We started from a nanobody of 116 residues, modelled against a putative GNAT family acetyltransferase from Xylariaceae.

The target sequence: MREVPSPRLEDTEADVDGVWPDPADRAFMAGLWEDYVKPRSQAVRESQGEGVYVLELLAVHPGYQRLGAGAALVTWGTMAADELQVKAVVEGTPAGRRVYEKCGLRVEIEEMPFDLLQGFTDRAKPKLAFMTREPVP

The starting nanobody: QVQLQESGGGLVQAGGSLRLSCAASGNTFSIFLMGWYRQAPGKEREFVAGIFLDATNYADSVKGRFTISRDNAKNTVYLQMNSLKPEDTAVYYCAAFVPRTGRDYWGQGTQVTVSS

Numbering is sequential along each chain, not by an antibody scheme. The nanobody lay across a largely helical face of the target. Its F32, L33 and F52 covered the target's L32, M29 and Y36, while its A55 and N57 met the loop around A124. Its Y37, D104 and W106 gathered around the target's W20.

Every structure and outcome here was computed, not measured, with effects drawn from comparing predicted interfaces. Each design was built on the best so far, the incumbent.

We began with L53A/R100E. Judged against the incumbent, its predicted hold on the target was looser. The binder's L53 had rested against the target's T93 and L128, and its R100 had formed a salt bridge with E56. The edits trimmed a hydrophobic side chain and reversed a charge, but with no reliable placement of the variant, neither could be singled out.

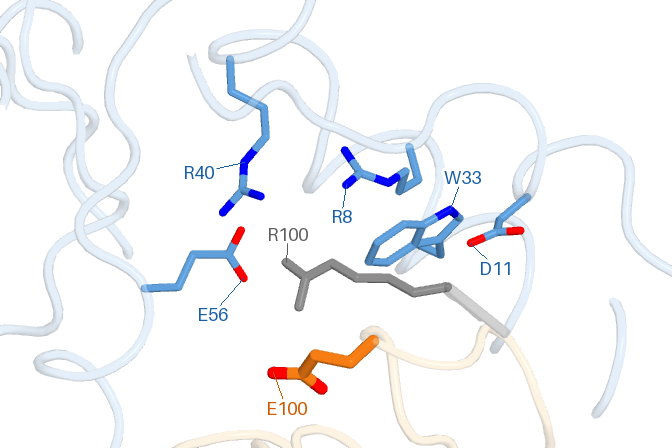
R100E laid onto the earlier pose near the target's W33, R40 and E56, with the old side chain gray, the new one orange and target residues blue. Here and below, any dashes link polar atoms that lie close in one sampled model; the description keeps to bonds found in a majority of the models.

Next came L33I/N57T, whose predicted effect was much weaker binding. The binder's L33 had leaned on the target's M29, and its N57 had hydrogen bonded to the backbone of A124. Threonine is shorter than asparagine and may not have reached that backbone, though the placement was too uncertain to tell. The starting design stayed.

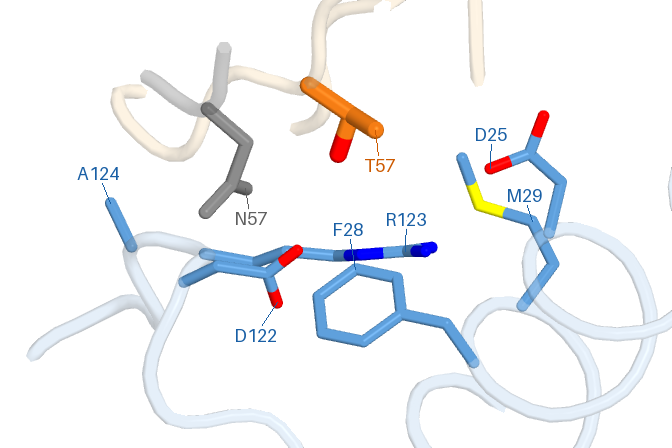
N57T, with the target's D122, R123 and A124.

For L33P/L53I, the predicted strength of binding grew. The binder's P33 kept the target's M29 and added W33, while I53 gave up T93, kept L128 and reached Y36, L57 and P126. The nanobody resettled, and its F32 lost contact with the target's L32, W33 and Y36. A compact ring and a differently branched side chain may have fitted this hydrophobic surface better. Both edits were carried forward.

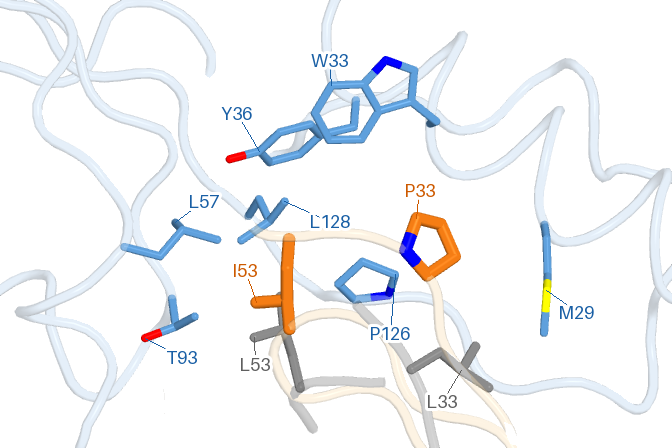
L53I and L33P, with the target's M29, W33, Y36, P126 and L128.

With F52E/G102P, the modelled hold was far looser than the incumbent's. The binder's F52 had sat among the target's L32, W33, Y36 and P126, an unwelcoming place for a charge. Its G102 only grazed R26, but proline there would constrain CDR3. Either edit could have been responsible, and no dependable pose emerged.

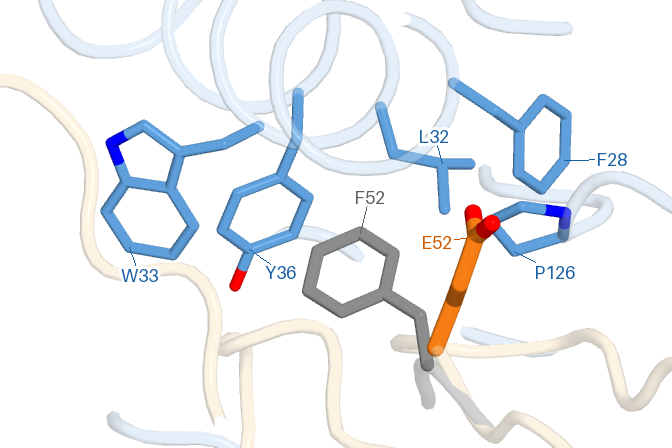
F52E laid onto the earlier pose, with the target's L32, W33, Y36 and P126.

The predicted effect of A55W/N57M/F97V/R103N was also much weaker binding. The binder's small A55 had nestled against the target's A124, K125 and P126, where tryptophan might not fit. Methionine could not reproduce N57's side-chain hydrogen bonding, and valine offered less surface than F97 had spread over R26, M29, A30 and W33. The binder's R103 had no lasting partner. The variant could not be placed with confidence, so these remained guesses.

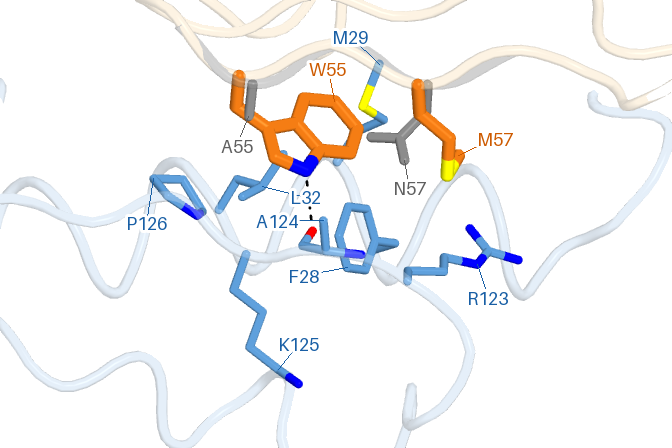
A55W and N57M, with the target's R123, A124, K125 and P126.

Then R100E returned on its own, and the computed strength of binding grew. In the incumbent's pose, the binder's R100 no longer paired with the target's E56 and merely brushed R2. The glutamate found no steady partner, so contacts did not explain the gain. The edit was kept, a reminder that a result from another background, with a companion edit, need not transfer.

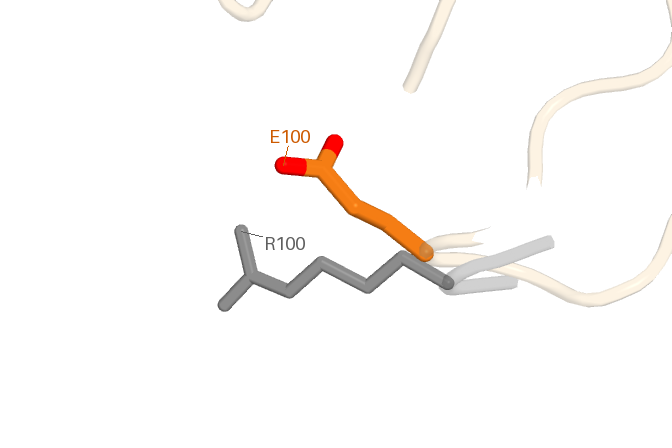
R100E, with no target residue close enough to be drawn.

Against this incumbent, N57S had a far looser predicted hold. The binder's asparagine had lain against the target's R123 and A124 and hydrogen bonded to the A124 backbone, whereas serine scarcely reached A124. The nanobody moved, and its Y37 lost the hydrogen bond to the target's D25. This single edit suggested that asparagine's reach and amide helped fix the whole pose.

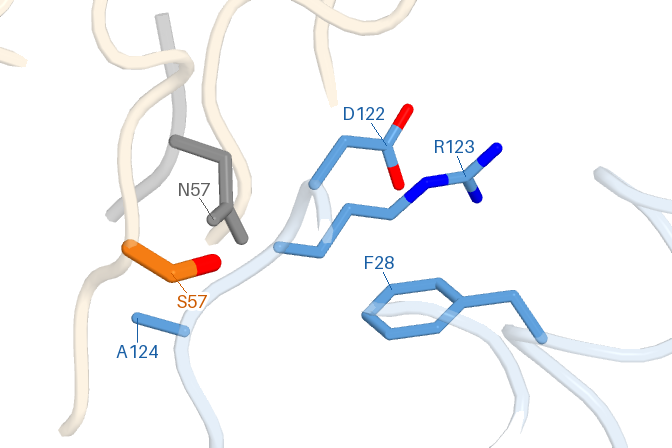
N57S, with the target's D122, R123 and A124.

F29W/R103Y was predicted to make binding neither stronger nor weaker. The binder's F29 had skimmed the target's E56, and the tryptophan settled against L58. Its R103 had grazed A14, while the tyrosine touched nothing consistently. The pose adjusted, bringing the binder's D54 against P126 and its E100 against W33, but extra contact at the rim seemed to buy nothing. The incumbent stayed.

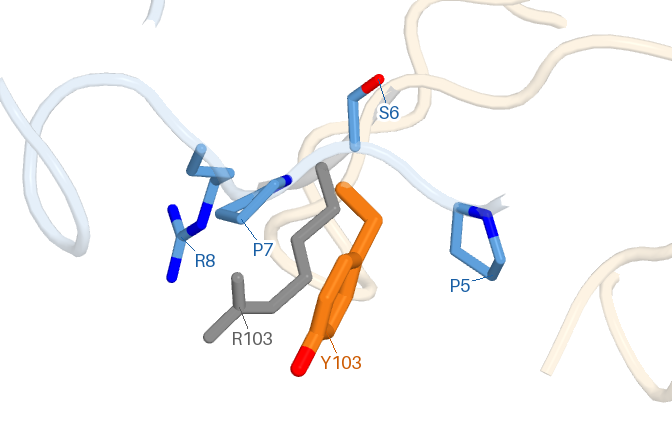
R103Y, with the old binder laid onto the new pose, near the target's P5, S6, P7 and R8.

For P33L/D104R, the predicted strength of binding shrank sharply. The restored leucine still met the target's M29. The binder's D104, however, had hydrogen bonded to W20 and formed a salt bridge with R26, and arginine kept neither, simply lying against V19 and W20. As the nanobody shifted, its E100 came near the like-charged E56. A long cation probably suited the neighborhood of R26 poorly, although undoing the proline may also have mattered.

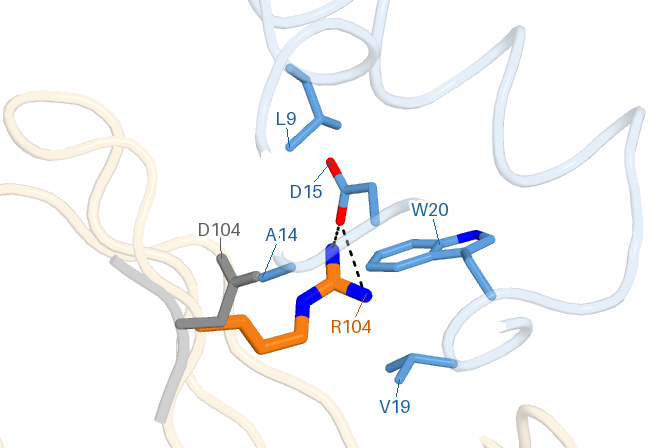
D104R, with the old binder laid onto the new pose, near the target's D15, V19 and W20.

With F29G/S30I, the modelled hold was neither firmer nor looser. Both binder positions had only brushed the target's E56, and the new residues stayed marginal, despite a shift that brought the binder's P33 against L32. Position 29 had now tolerated both tryptophan and glycine, suggesting that it carried little of the interface. Neither edit was kept.

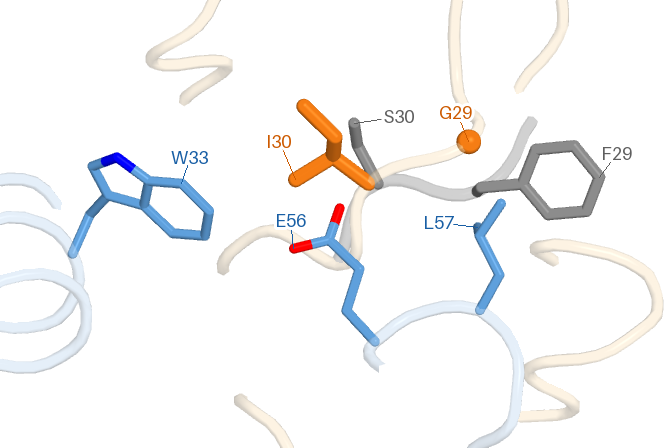
S30I and F29G, with the target's W33, E56 and L57.

The computed effect of P99G/D104S was stronger binding. The binder's G99 largely let go of the target's W33. Its S104 gave up the salt bridge with R26 but kept the hydrogen bond to W20 and added one to D17, while the backbone of its G102 now bonded to R26. A neutral hydroxyl may have suited the acidic D17 better than a carboxylate, and glycine may have let CDR3 relax. The pair entered the incumbent together.

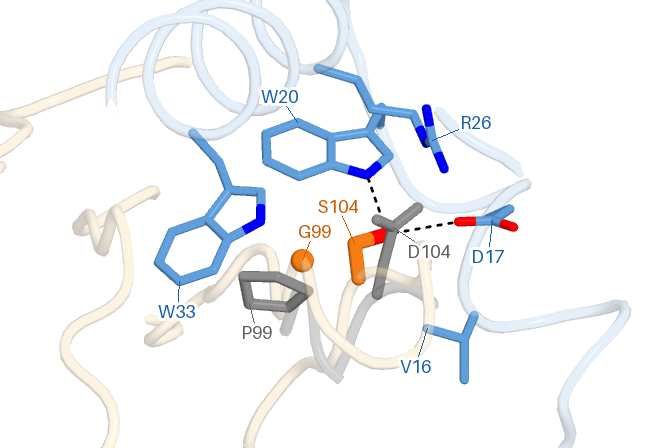
D104S and P99G, with the target's D17, W20, R26 and W33.

For F29V/A55L/E100K/G102A, the computed strength of binding fell steeply. The binder's V29 had no regular partner, L55 met the same loop residues as alanine had, and K100 only skimmed the target's W33, against which the glutamate had by now settled. Its A102 touched W20, M29 and A30 but lost the backbone bond to R26. The nanobody moved, gaining bonds to the target's T12 while its Y37 lost both W20 and D25. Added bulk may have displaced it, but no edit was isolated.

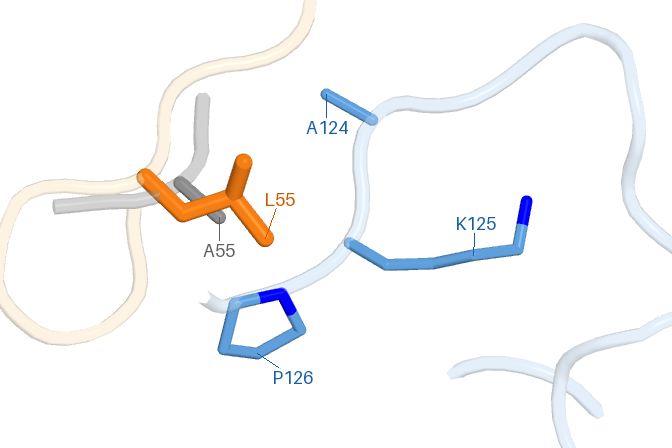
A55L, with the target's A124, K125 and P126.

Compared with the incumbent, I53V/D54G/R103T/S104D had a far looser predicted hold. The binder's shorter V53 lost the target's Y36, G54 dropped aspartate's faint contacts around P126, and T103 remained peripheral. Its D104 regained the R26 salt bridge but gave up D17. The pose changed, and the bond from the binder's Y37 to D25 broke again. Restoring an ion pair was apparently not enough to offset the rest.

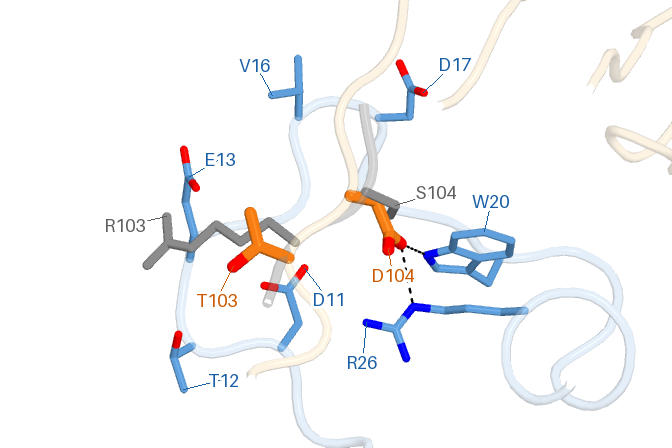
S104D and R103T, with the target's T12, D17, W20 and R26.

F29D/A95L/G102N/R103T was predicted to make binding stronger. The binder's A95 had hardly reached the target's W20 and M29, and leucine pressed against both, plausibly filling a hydrophobic gap. Its N102 kept the backbone bond to R26 and added another hydrogen bond to that arginine. Its T103 settled against D15, D29 stayed marginal, and F97 lost W33. Positions 95 and 102 offered the clearest chemistry, but the credit was shared, and all four edits were carried forward.

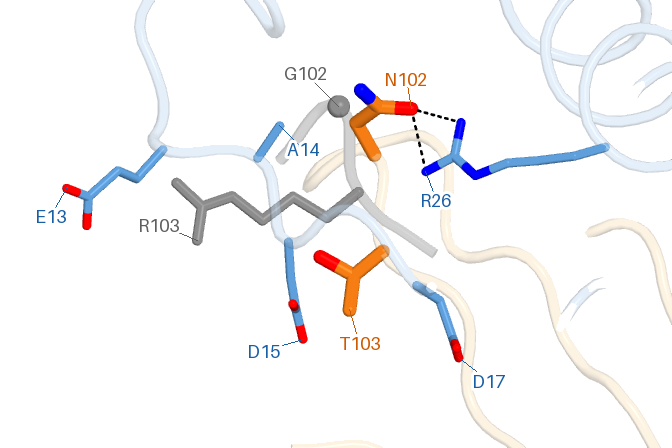
R103T and G102N, with the target's D15, D17 and R26.

For F52Y/N102L, the predicted strength of binding dropped a long way. The binder's F52 had occupied the hydrophobic patch formed by the target's L32, Y36 and P126, which might not accommodate a hydroxyl. Leucine at 102 removed the amide that had engaged R26. Without a trustworthy pose, those possibilities could not be separated.

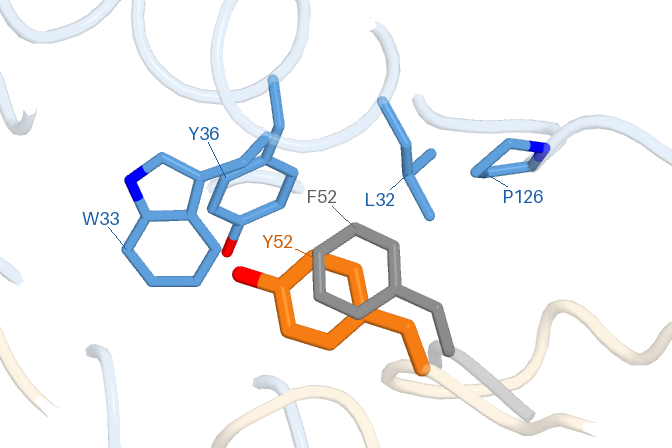
F52Y, with the target's L32, W33, Y36 and P126.

With G99D/T101L, the modelled hold was looser than the incumbent's. The binder's D99 lay against the target's W33, which glycine had only grazed, and its F52 gained W33 too. Position 101 had no steady contact before or after. The contacts did not explain the loss, though a charge against an aromatic ring, or reduced loop flexibility, might have been costly.

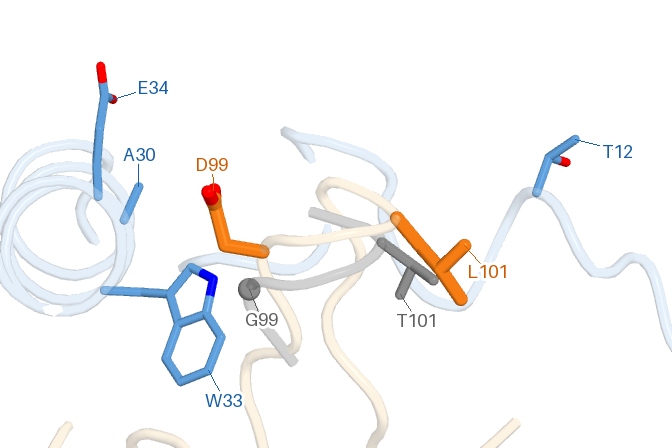
G99D and T101L, with the target's A30, W33 and E34.

The expected effect of G35D/N57D was much weaker binding. The binder's G35 had sat just within reach of the target's M29, leaving perhaps little room for a charged side chain, and its N57 had held the A124 backbone. The variant adopted a different pose altogether, with D35 pairing with the target's K102 and D57 with its R66. Those salt bridges came in place of the original arrangement, and the incumbent stayed.

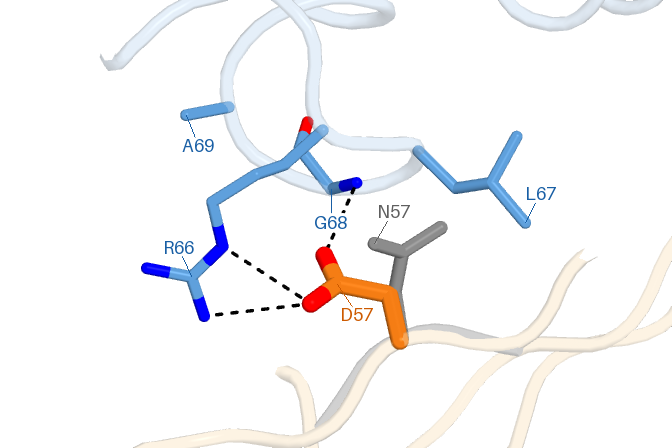
N57D, with the old binder laid onto the new pose, near the target's R66, L67 and G68.

The best design overall therefore carried F29D/L33P/L53I/A95L/P99G/R100E/G102N/R103T/D104S. It had a confidently modelled interface and was predicted to bind far better than the start.

Its sequence: QVQLQESGGGLVQAGGSLRLSCAASGNTDSIFPMGWYRQAPGKEREFVAGIFIDATNYADSVKGRFTISRDNAKNTVYLQMNSLKPEDTAVYYCLAFVGETNTSYWGQGTQVTVSS

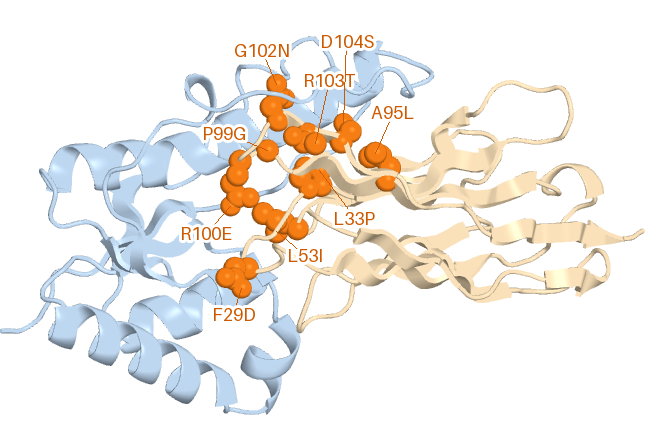
The whole final complex, with the target pale blue, the binder pale orange and the side chains that differ from the start as orange spheres.

So what did this target want? The predictions favored a close-fitting hydrophobic center: the binder's P33, F52, I53 and F97 over the target's M29, A30, L32, Y36, P126 and L128, with L95 reaching W20 and M29. Around that center, they favored well-placed neutral hydrogen bonding groups: the binder's N57 to the A124 backbone, Y37 to D25, N102 to R26 and S104 to W20. The binder's W106 also flanked W20, and its small A55 fitted against the A124 loop.

Position 29 was permissive, and glutamate was preferred to arginine at 100 for no visible reason. The predictions argued most directly against shortening N57. With less certainty, because the edits came in groups, they disfavored polar groups at 52, smaller side chains at 53, bulk at 55, aspartate at 35 or 99, nonpolar residues at 102 and arginine at 104. New contacts, even salt bridges, did not make up for losing the hydrogen bonds that appeared to hold the nanobody in place.